The target is a Rho RNA-BD domain-containing protein from the Bacteroidota/Chlorobiota group.

Target sequence: MSLIKKQPVKKTDEKKDVTINELIELLNNMGYRVRIEKGTFKGGFCLLREEKIFLLKKDLEQDKKISILASNIAEIGVEDIFIKPNLRELIENASTEEG

Starting minibinder sequence: QSLNARLFPGMPTYRMNLKQLKRLLRKYGFYDEAEELKKEKDPEKLGIKMAIYGMSVAEKMAEEQGKPPAAEVIIEEQ

Predicted complex (target, then binder):
């Protein structure tokens, strides 16, 4: 018996794009320039000529971008930073999902 | 230990210069990327390519060593 296939989920969600941009702005405020680039990497921190950069892969699904951004921000730590409550909860939940 | 390792405990850190990066790119099969570094004349574009390709190498090295995929890459000037 095959599983019943649901209709395709929409490619883009405007709320998720807002969340992605908020996470990027947070990295900017923490001193990291975010670059979205094609490549075989997923994402991570880079130090280039003393410039702090966060690289993010361009062609990721929105949920994956959020996961990568949030988990890496959690590694920096946000305890001493003013962040709106729902964004803070997202980041803190990402730190408890070790993968 | 780098200063960045103190700020990001538990995250593997990978340092590489241009020569090392080209060698590692070829080692892990990133031949097109190694060629792109070889022919890039603009120092700013070269630096960005080194960061991008360096991240790909760092993820391969972490995978090979059984370490977490999260990585910090430091691009050294010659």
């Amino acid at each position: 018996m095959s599983l019943i296939k649901k209709q395709p989920v929409k490619k883009t969600d405007e709320k998720k794009d807002v969340t992605i941009n908020e996470l990027i702005e947070l990295l900017n405020n923490m001193g990291y320039r975010v670059r979205i680039e094609k490549g075989t990497f997923k994402g991570g921190f880079c130090l280039l000529r003393e410039e702090k950069i966060f690289l993010l892969k361009k062609d990721l699904e929105q949920d994956k971008k959020i996961s990568i951004l949030a988990s890496n921000i959690a590694e920096i730590g946000v305890e001493d930073i003013f962040i709106k409550p729902n964004l803070r909860e997202l980041i803190e939940n990402a730190s408890t999902e070790e993968g | 230990q780098s200063l960045n390792a103190r700020l990001f405990p538990g995250m593997p850190t990978y340092r590489m210069n241009l020569k090392q990066l080209k060698r590692l790119l070829r080692k892990y099969g990133f031949y097109d990327e190694a060629e792109e570094l070889k022919k890039e004349k603009d120092p700013e574009k070269l630096g960005i390519k080194m960061a991008i390709y360096g991240m790909s190498v760092a993820e391969k090295m972490a995978e090979e060593q059984g370490k977490p995929p999260a990585a910090e890459v430091i691009i050294e000037e010659q």

All structures and binding outcomes here are computed predictions of the interface, with no experiment behind them.

Our model estimates that mutating the binder's serine 56 to tyrosine and alanine 71 to valine diminishes binding relative to the starting design. Ser56, in helix 4, hydrogen-bonds to the target's Thr40. Tyrosine bonds to that residue's backbone and lies against target residues Gly39 to Phe41, while strand position 71 only grazes the target with either side chain. The added contact does not explain the loss, and the starting design remains the running best.

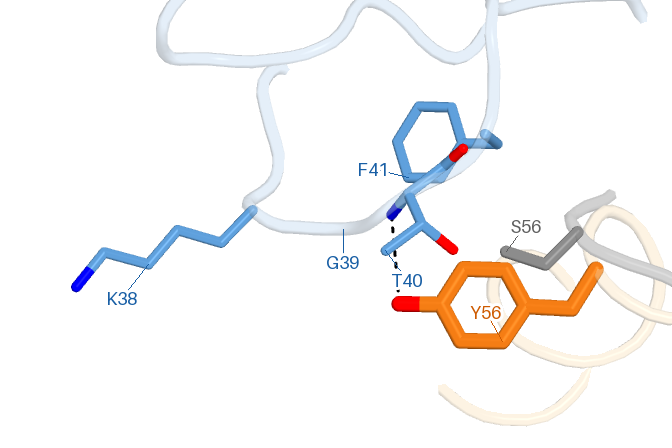
Serine 56 to tyrosine near target residues Lys38 to Phe41, with the old side chain gray, the new one orange and the target blue. Throughout, dashed lines are the polar contacts of just the one model drawn; the discussion ignores those that don't recur across predictions.

With methionine 55 changed to isoleucine, the binder is predicted to hold the target less tightly. Met55 reaches from helix 4 to the target's Phe41, Gly44 and Leu55. Isoleucine loses the contact with Leu55, probably because a shorter chain that branches near the backbone cannot extend as far.

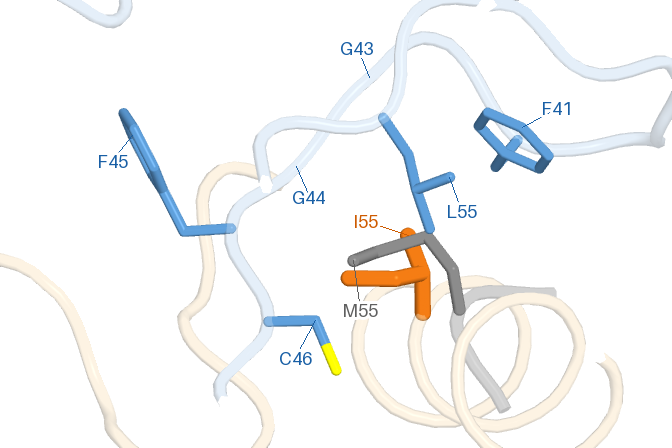
Methionine 55 to isoleucine beside the target's Phe41, Gly44 and Leu55.

The isoleucine 48 to tryptophan mutant is expected to bind about as tightly as the running best. Ile48, also in helix 4, rests against the target's Arg35. The indole keeps that contact and adds the target's Leu48 and Ile53. There seems to be room for a large ring but no reward for it, so isoleucine stays.

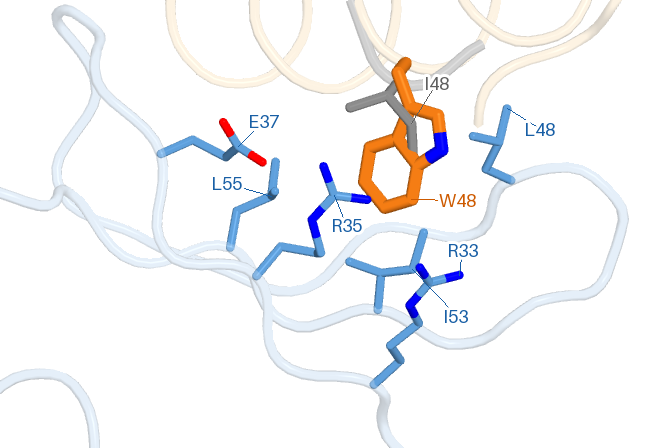
Isoleucine 48 to tryptophan near the target's Arg35, Leu48 and Ile53.

With methionine 11 to arginine and isoleucine 75 to threonine in place, computed binding is weaker than for the running best. Both are loop positions. Arginine preserves methionine's packing on the target's Phe45 and Glu75, adding a salt bridge to Glu75 and a hydrogen bond to Asn72. Threonine exchanges isoleucine's backbone bond to target Leu47 and packing on Leu48 for contact with Arg49. The binder's Val73 also loses its backbone bond to Phe45, and its Glu77 the salt bridge to Arg49. These losses may outweigh the new polar pairs.

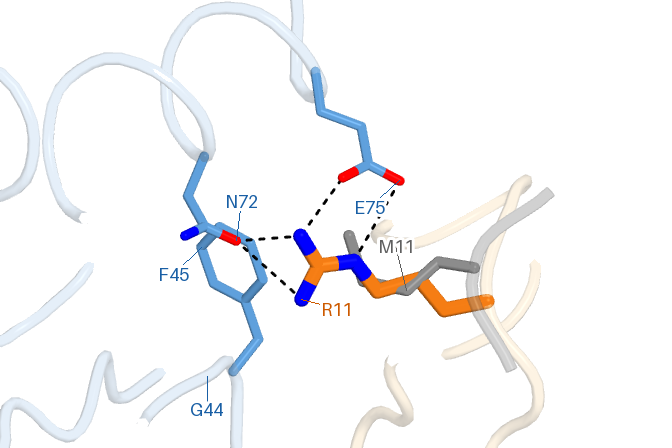
Methionine 11 to arginine with the target's Phe45, Asn72 and Glu75.

The model estimates that isoleucine 48 to leucine, together with alanine 51 to asparagine, greatly diminishes binding. The complex can no longer be placed reliably, so there are no new contacts to read. Ala51 lies in helix 4, just brushing the target's Cys46 and Leu55. A larger, polar amide may suit this nonpolar spot poorly, although the leucine cannot be excluded as a cause.

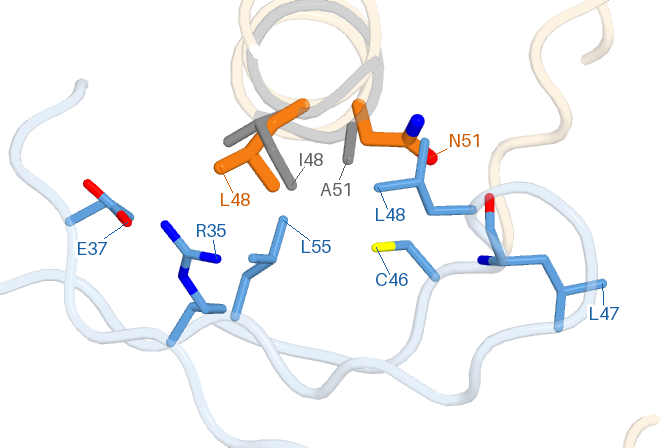
Isoleucine 48 to leucine and alanine 51 to asparagine near the target's Arg35, Cys46 and Leu55.

With proline 9 changed to serine and methionine 55 to leucine, the binder appears in the model to bind just as tightly. Loop position 9 goes from no lasting contact to a glancing one with the target's Glu75. Leucine retains methionine's partners, including target Leu55, and adds Gly43. Branching farther from the backbone seems to preserve the reach that isoleucine lacks. Neither mutation is kept.

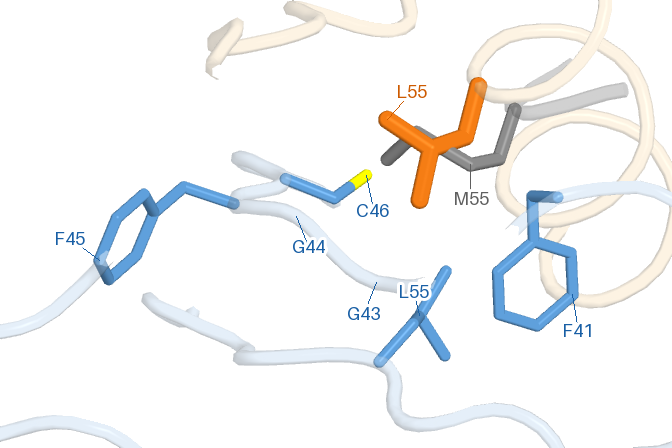
Methionine 55 to leucine among the target's Phe41, Gly43, Gly44 and Leu55.

The mutant carrying glycine 10 to lysine and proline 69 to valine is predicted to bind more tightly than the running best, and replaces it. Neither loop position makes lasting contact with the target before or after. The binder's Glu72 gains packing on target Phe45 and its Phe8 leaves target Ile76, but the previous mutant shows the same shifts without benefit. The contacts leave this gain unexplained.

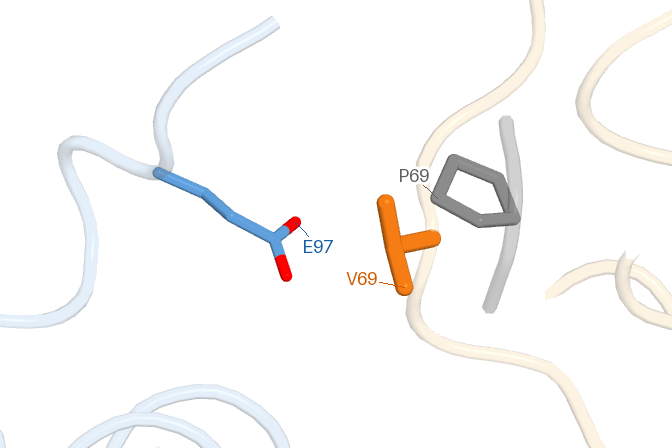
Proline 69 to valine, shown with the target's Glu97.

With isoleucine 74 to aspartate and isoleucine 75 to proline in place, modelled binding is stronger, and both are carried forward. The isoleucines, in the loop after strand 2, pack on the target's Leu47 and Leu48; their replacements both lie against its Arg49. The pose shifts and the strand pairing slides. The binder's Ala71 now makes backbone bonds to target Phe45 and Leu47, and its Val73 to Leu47 and Arg49. Proline has no amide hydrogen and may disfavor the old pairing, in which Ile75 bonded to Leu47, but the two mutations are not tested apart.

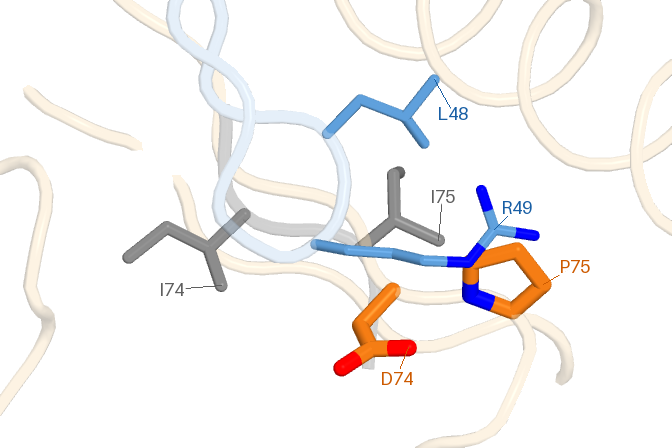
Isoleucine 74 to aspartate and isoleucine 75 to proline by the target's Leu48 and Arg49, with the old binder superimposed on the new pose.

The model estimates that methionine 55 to isoleucine with glutamate 59 to serine sharply diminishes binding. Glu59, in helix 4, packs on the target's Phe41 and Lys42 and hydrogen-bonds to the backbone of Lys42 and Gly43. Serine only skims Phe41 and seems too short to make those bonds. Isoleucine reaches target Leu55 in this pose but loses Phe45, so its shortcoming may be one of overall shape more than any single contact.

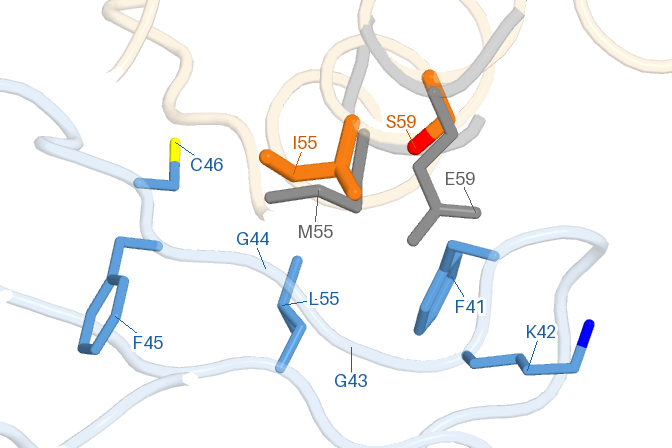
Methionine 55 to isoleucine and glutamate 59 to serine along target residues Phe41 to Cys46.

With alanine 71 changed to valine, the binder is predicted to hold the target more tightly, giving a new running best. Valine keeps the backbone bonds to the target's Phe45 and Leu47 and adds packing on Cys46. Its branched side chain also favors strand conformations. The same mutation appears in the first mutant, where position 71 hardly meets the target, so its value probably depends on the new pairing.

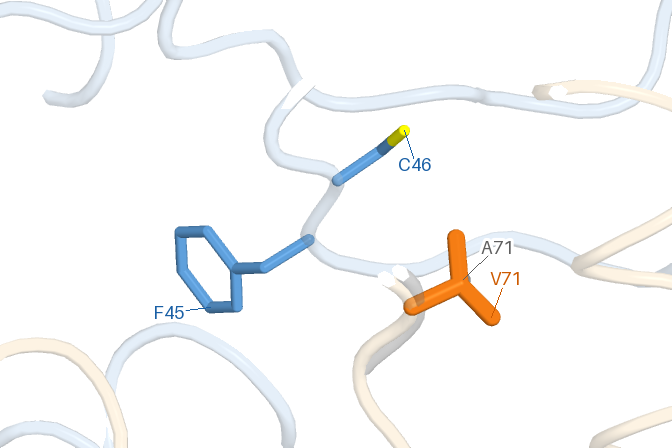
Alanine 71 to valine against the target's Phe45 and Cys46.

The isoleucine 52 to threonine and glutamate 59 to methionine mutant is expected to bind less tightly than the running best. In helix 4, threonine keeps isoleucine's contacts with the target's Glu37 and Phe41 and adds Leu55. Methionine packs much as glutamate does but loses the hydrogen bonds to the target backbone, a plausible source of the decline.

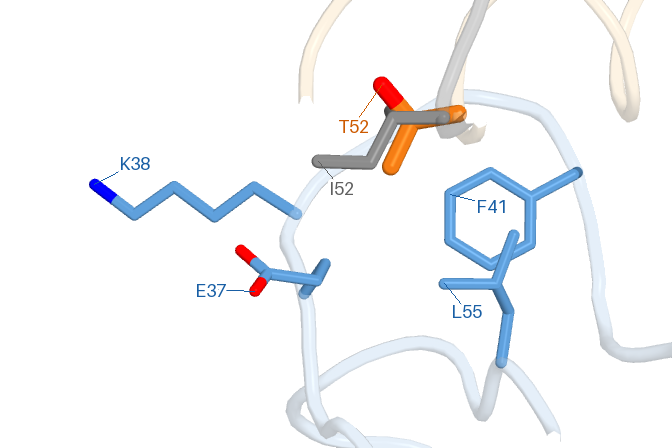
Isoleucine 52 to threonine near the target's Glu37, Phe41 and Leu55.

With lysine 10 to glutamate and glutamate 59 to glycine in place, predicted binding is weaker. Position 10 only brushes the target's Glu75 either way, though it now brings a like charge close. Glycine gives up all lasting contact at position 59 and may also loosen the helix.

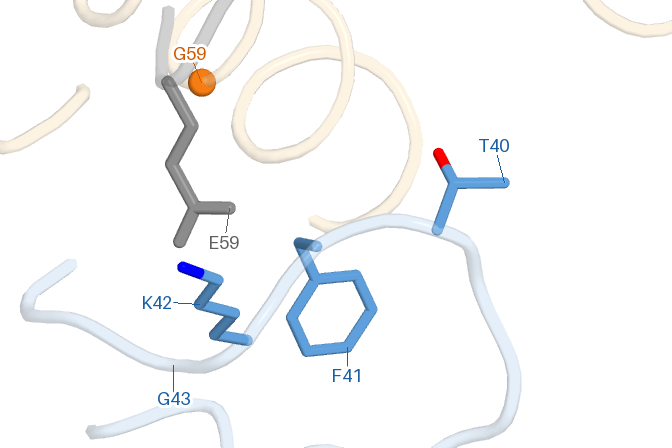
Glutamate 59 to glycine beside target residues Thr40 to Gly43.

The model estimates that glutamate 59 to tyrosine with valine 73 to isoleucine diminishes binding. Tyrosine retains the hydrogen bonds to the backbone of target Lys42 and Gly43, and isoleucine reproduces valine's strand contacts. Nearby, however, the binder's Ser56 loses its bond to the backbone of target Phe41. Glutamate's advantage may therefore lie in its size and charge as well as its hydrogen bonding.

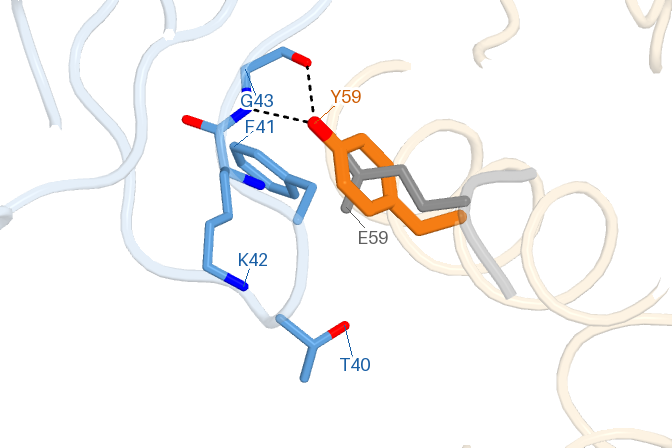
Glutamate 59 to tyrosine beside target residues Thr40 to Gly43.

With phenylalanine 8 changed to tyrosine and valine 71 to methionine, the binder appears in the model to bind far less tightly. Phe8 packs from its loop on the target's Tyr32 and Phe45, whereas tyrosine leaves both for Ile76. Methionine keeps valine's contacts. The hydroxyl may displace the ring, or methionine may support the strand less well.

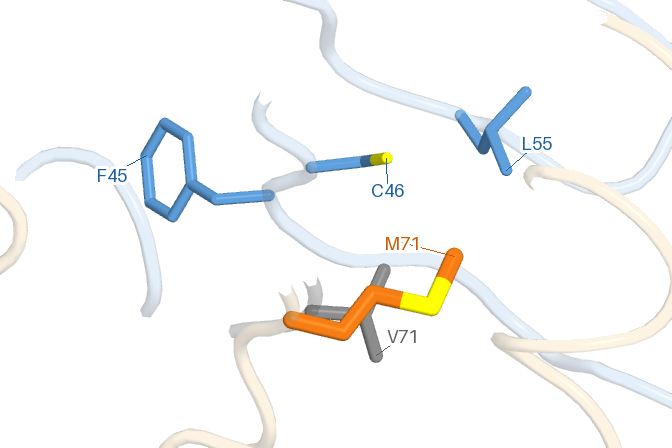
Valine 71 to methionine near the target's Phe45, Cys46 and Leu55.

The methionine 11 to leucine and glutamate 59 to leucine mutant is predicted to bind far less tightly than the running best. Leu11 merely grazes the target's Phe45 and Glu75, on which methionine packs. Leu59 holds only target Phe41 and loses the hydrogen bonds to the target backbone. Both sites lose contact, so each probably contributes.

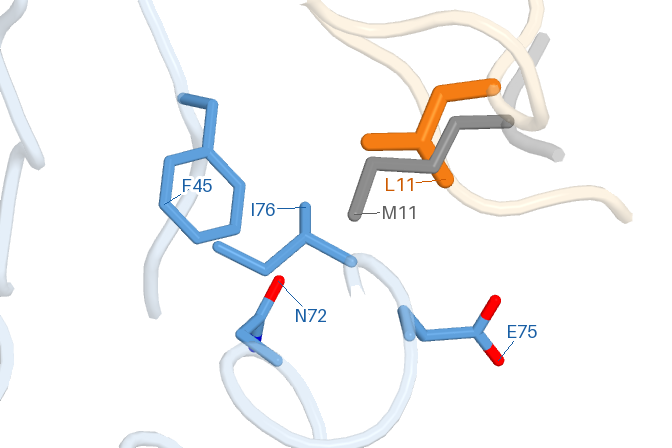
Methionine 11 to leucine near the target's Phe45, Glu75 and Ile76.

With isoleucine 52 to proline and aspartate 74 to alanine in place, computed binding is about the same, and neither is adopted. Proline keeps the target's Phe41 but loses Glu37, and alanine leaves its Arg49. The lost contacts may be dispensable, or offset by new ones such as the binder's Phe30 on target Thr40.

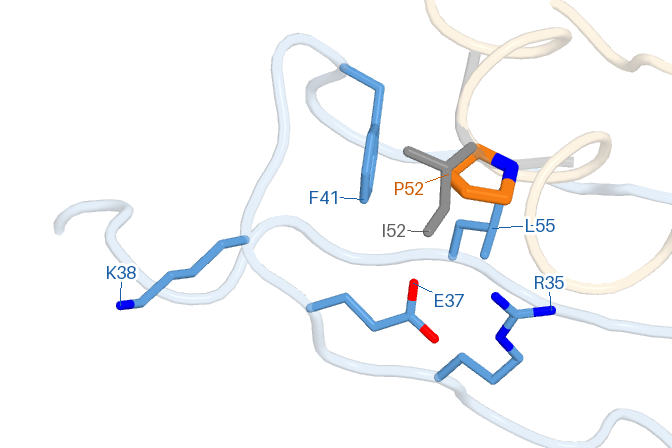
Isoleucine 52 to proline near the target's Glu37 and Phe41.

The best design overall combines glycine 10 to lysine, proline 69 to valine, alanine 71 to valine, isoleucine 74 to aspartate and isoleucine 75 to proline. It has a confidently modelled interface and is predicted to bind far better than the starting design.

Final sequence: QSLNARLFPKMPTYRMNLKQLKRLLRKYGFYDEAEELKKEKDPEKLGIKMAIYGMSVAEKMAEEQGKPVAVEVDPEEQ

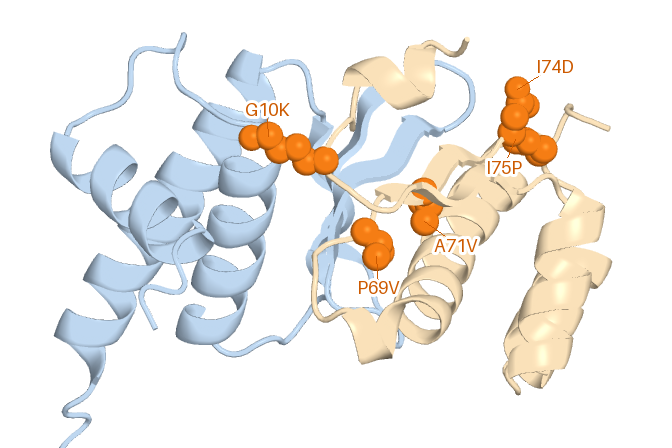
The final complex, with the target pale blue, the binder pale orange and side chains that differ from the start as orange spheres.

The predictions favor a binder that pairs its strand with the target's Phe45 to Arg49 through Val71 and Val73, whose compact, branched side chains cover target Cys46 and Leu48. The following loop does well with Asp74 and Pro75 against target Arg49, to which the binder's Glu76 makes a salt bridge. Around target Phe41, helix 4 is best served by methionine or perhaps leucine at 55, serine at 56 and glutamate at 59. The binder's Phe8 and Met11 supply aromatic and long nonpolar cover for target Phe45, while positions 48 and 52 seem more tolerant.

The predictions disfavor isoleucine at 55 and every mutant that replaces Glu59, although each of the latter carries a second mutation. With the same caveat, they discourage asparagine at 51, tyrosine at 8 or 56, methionine at 71, and leucine or arginine at 11. Extra contact alone does not reliably improve predicted binding to this target.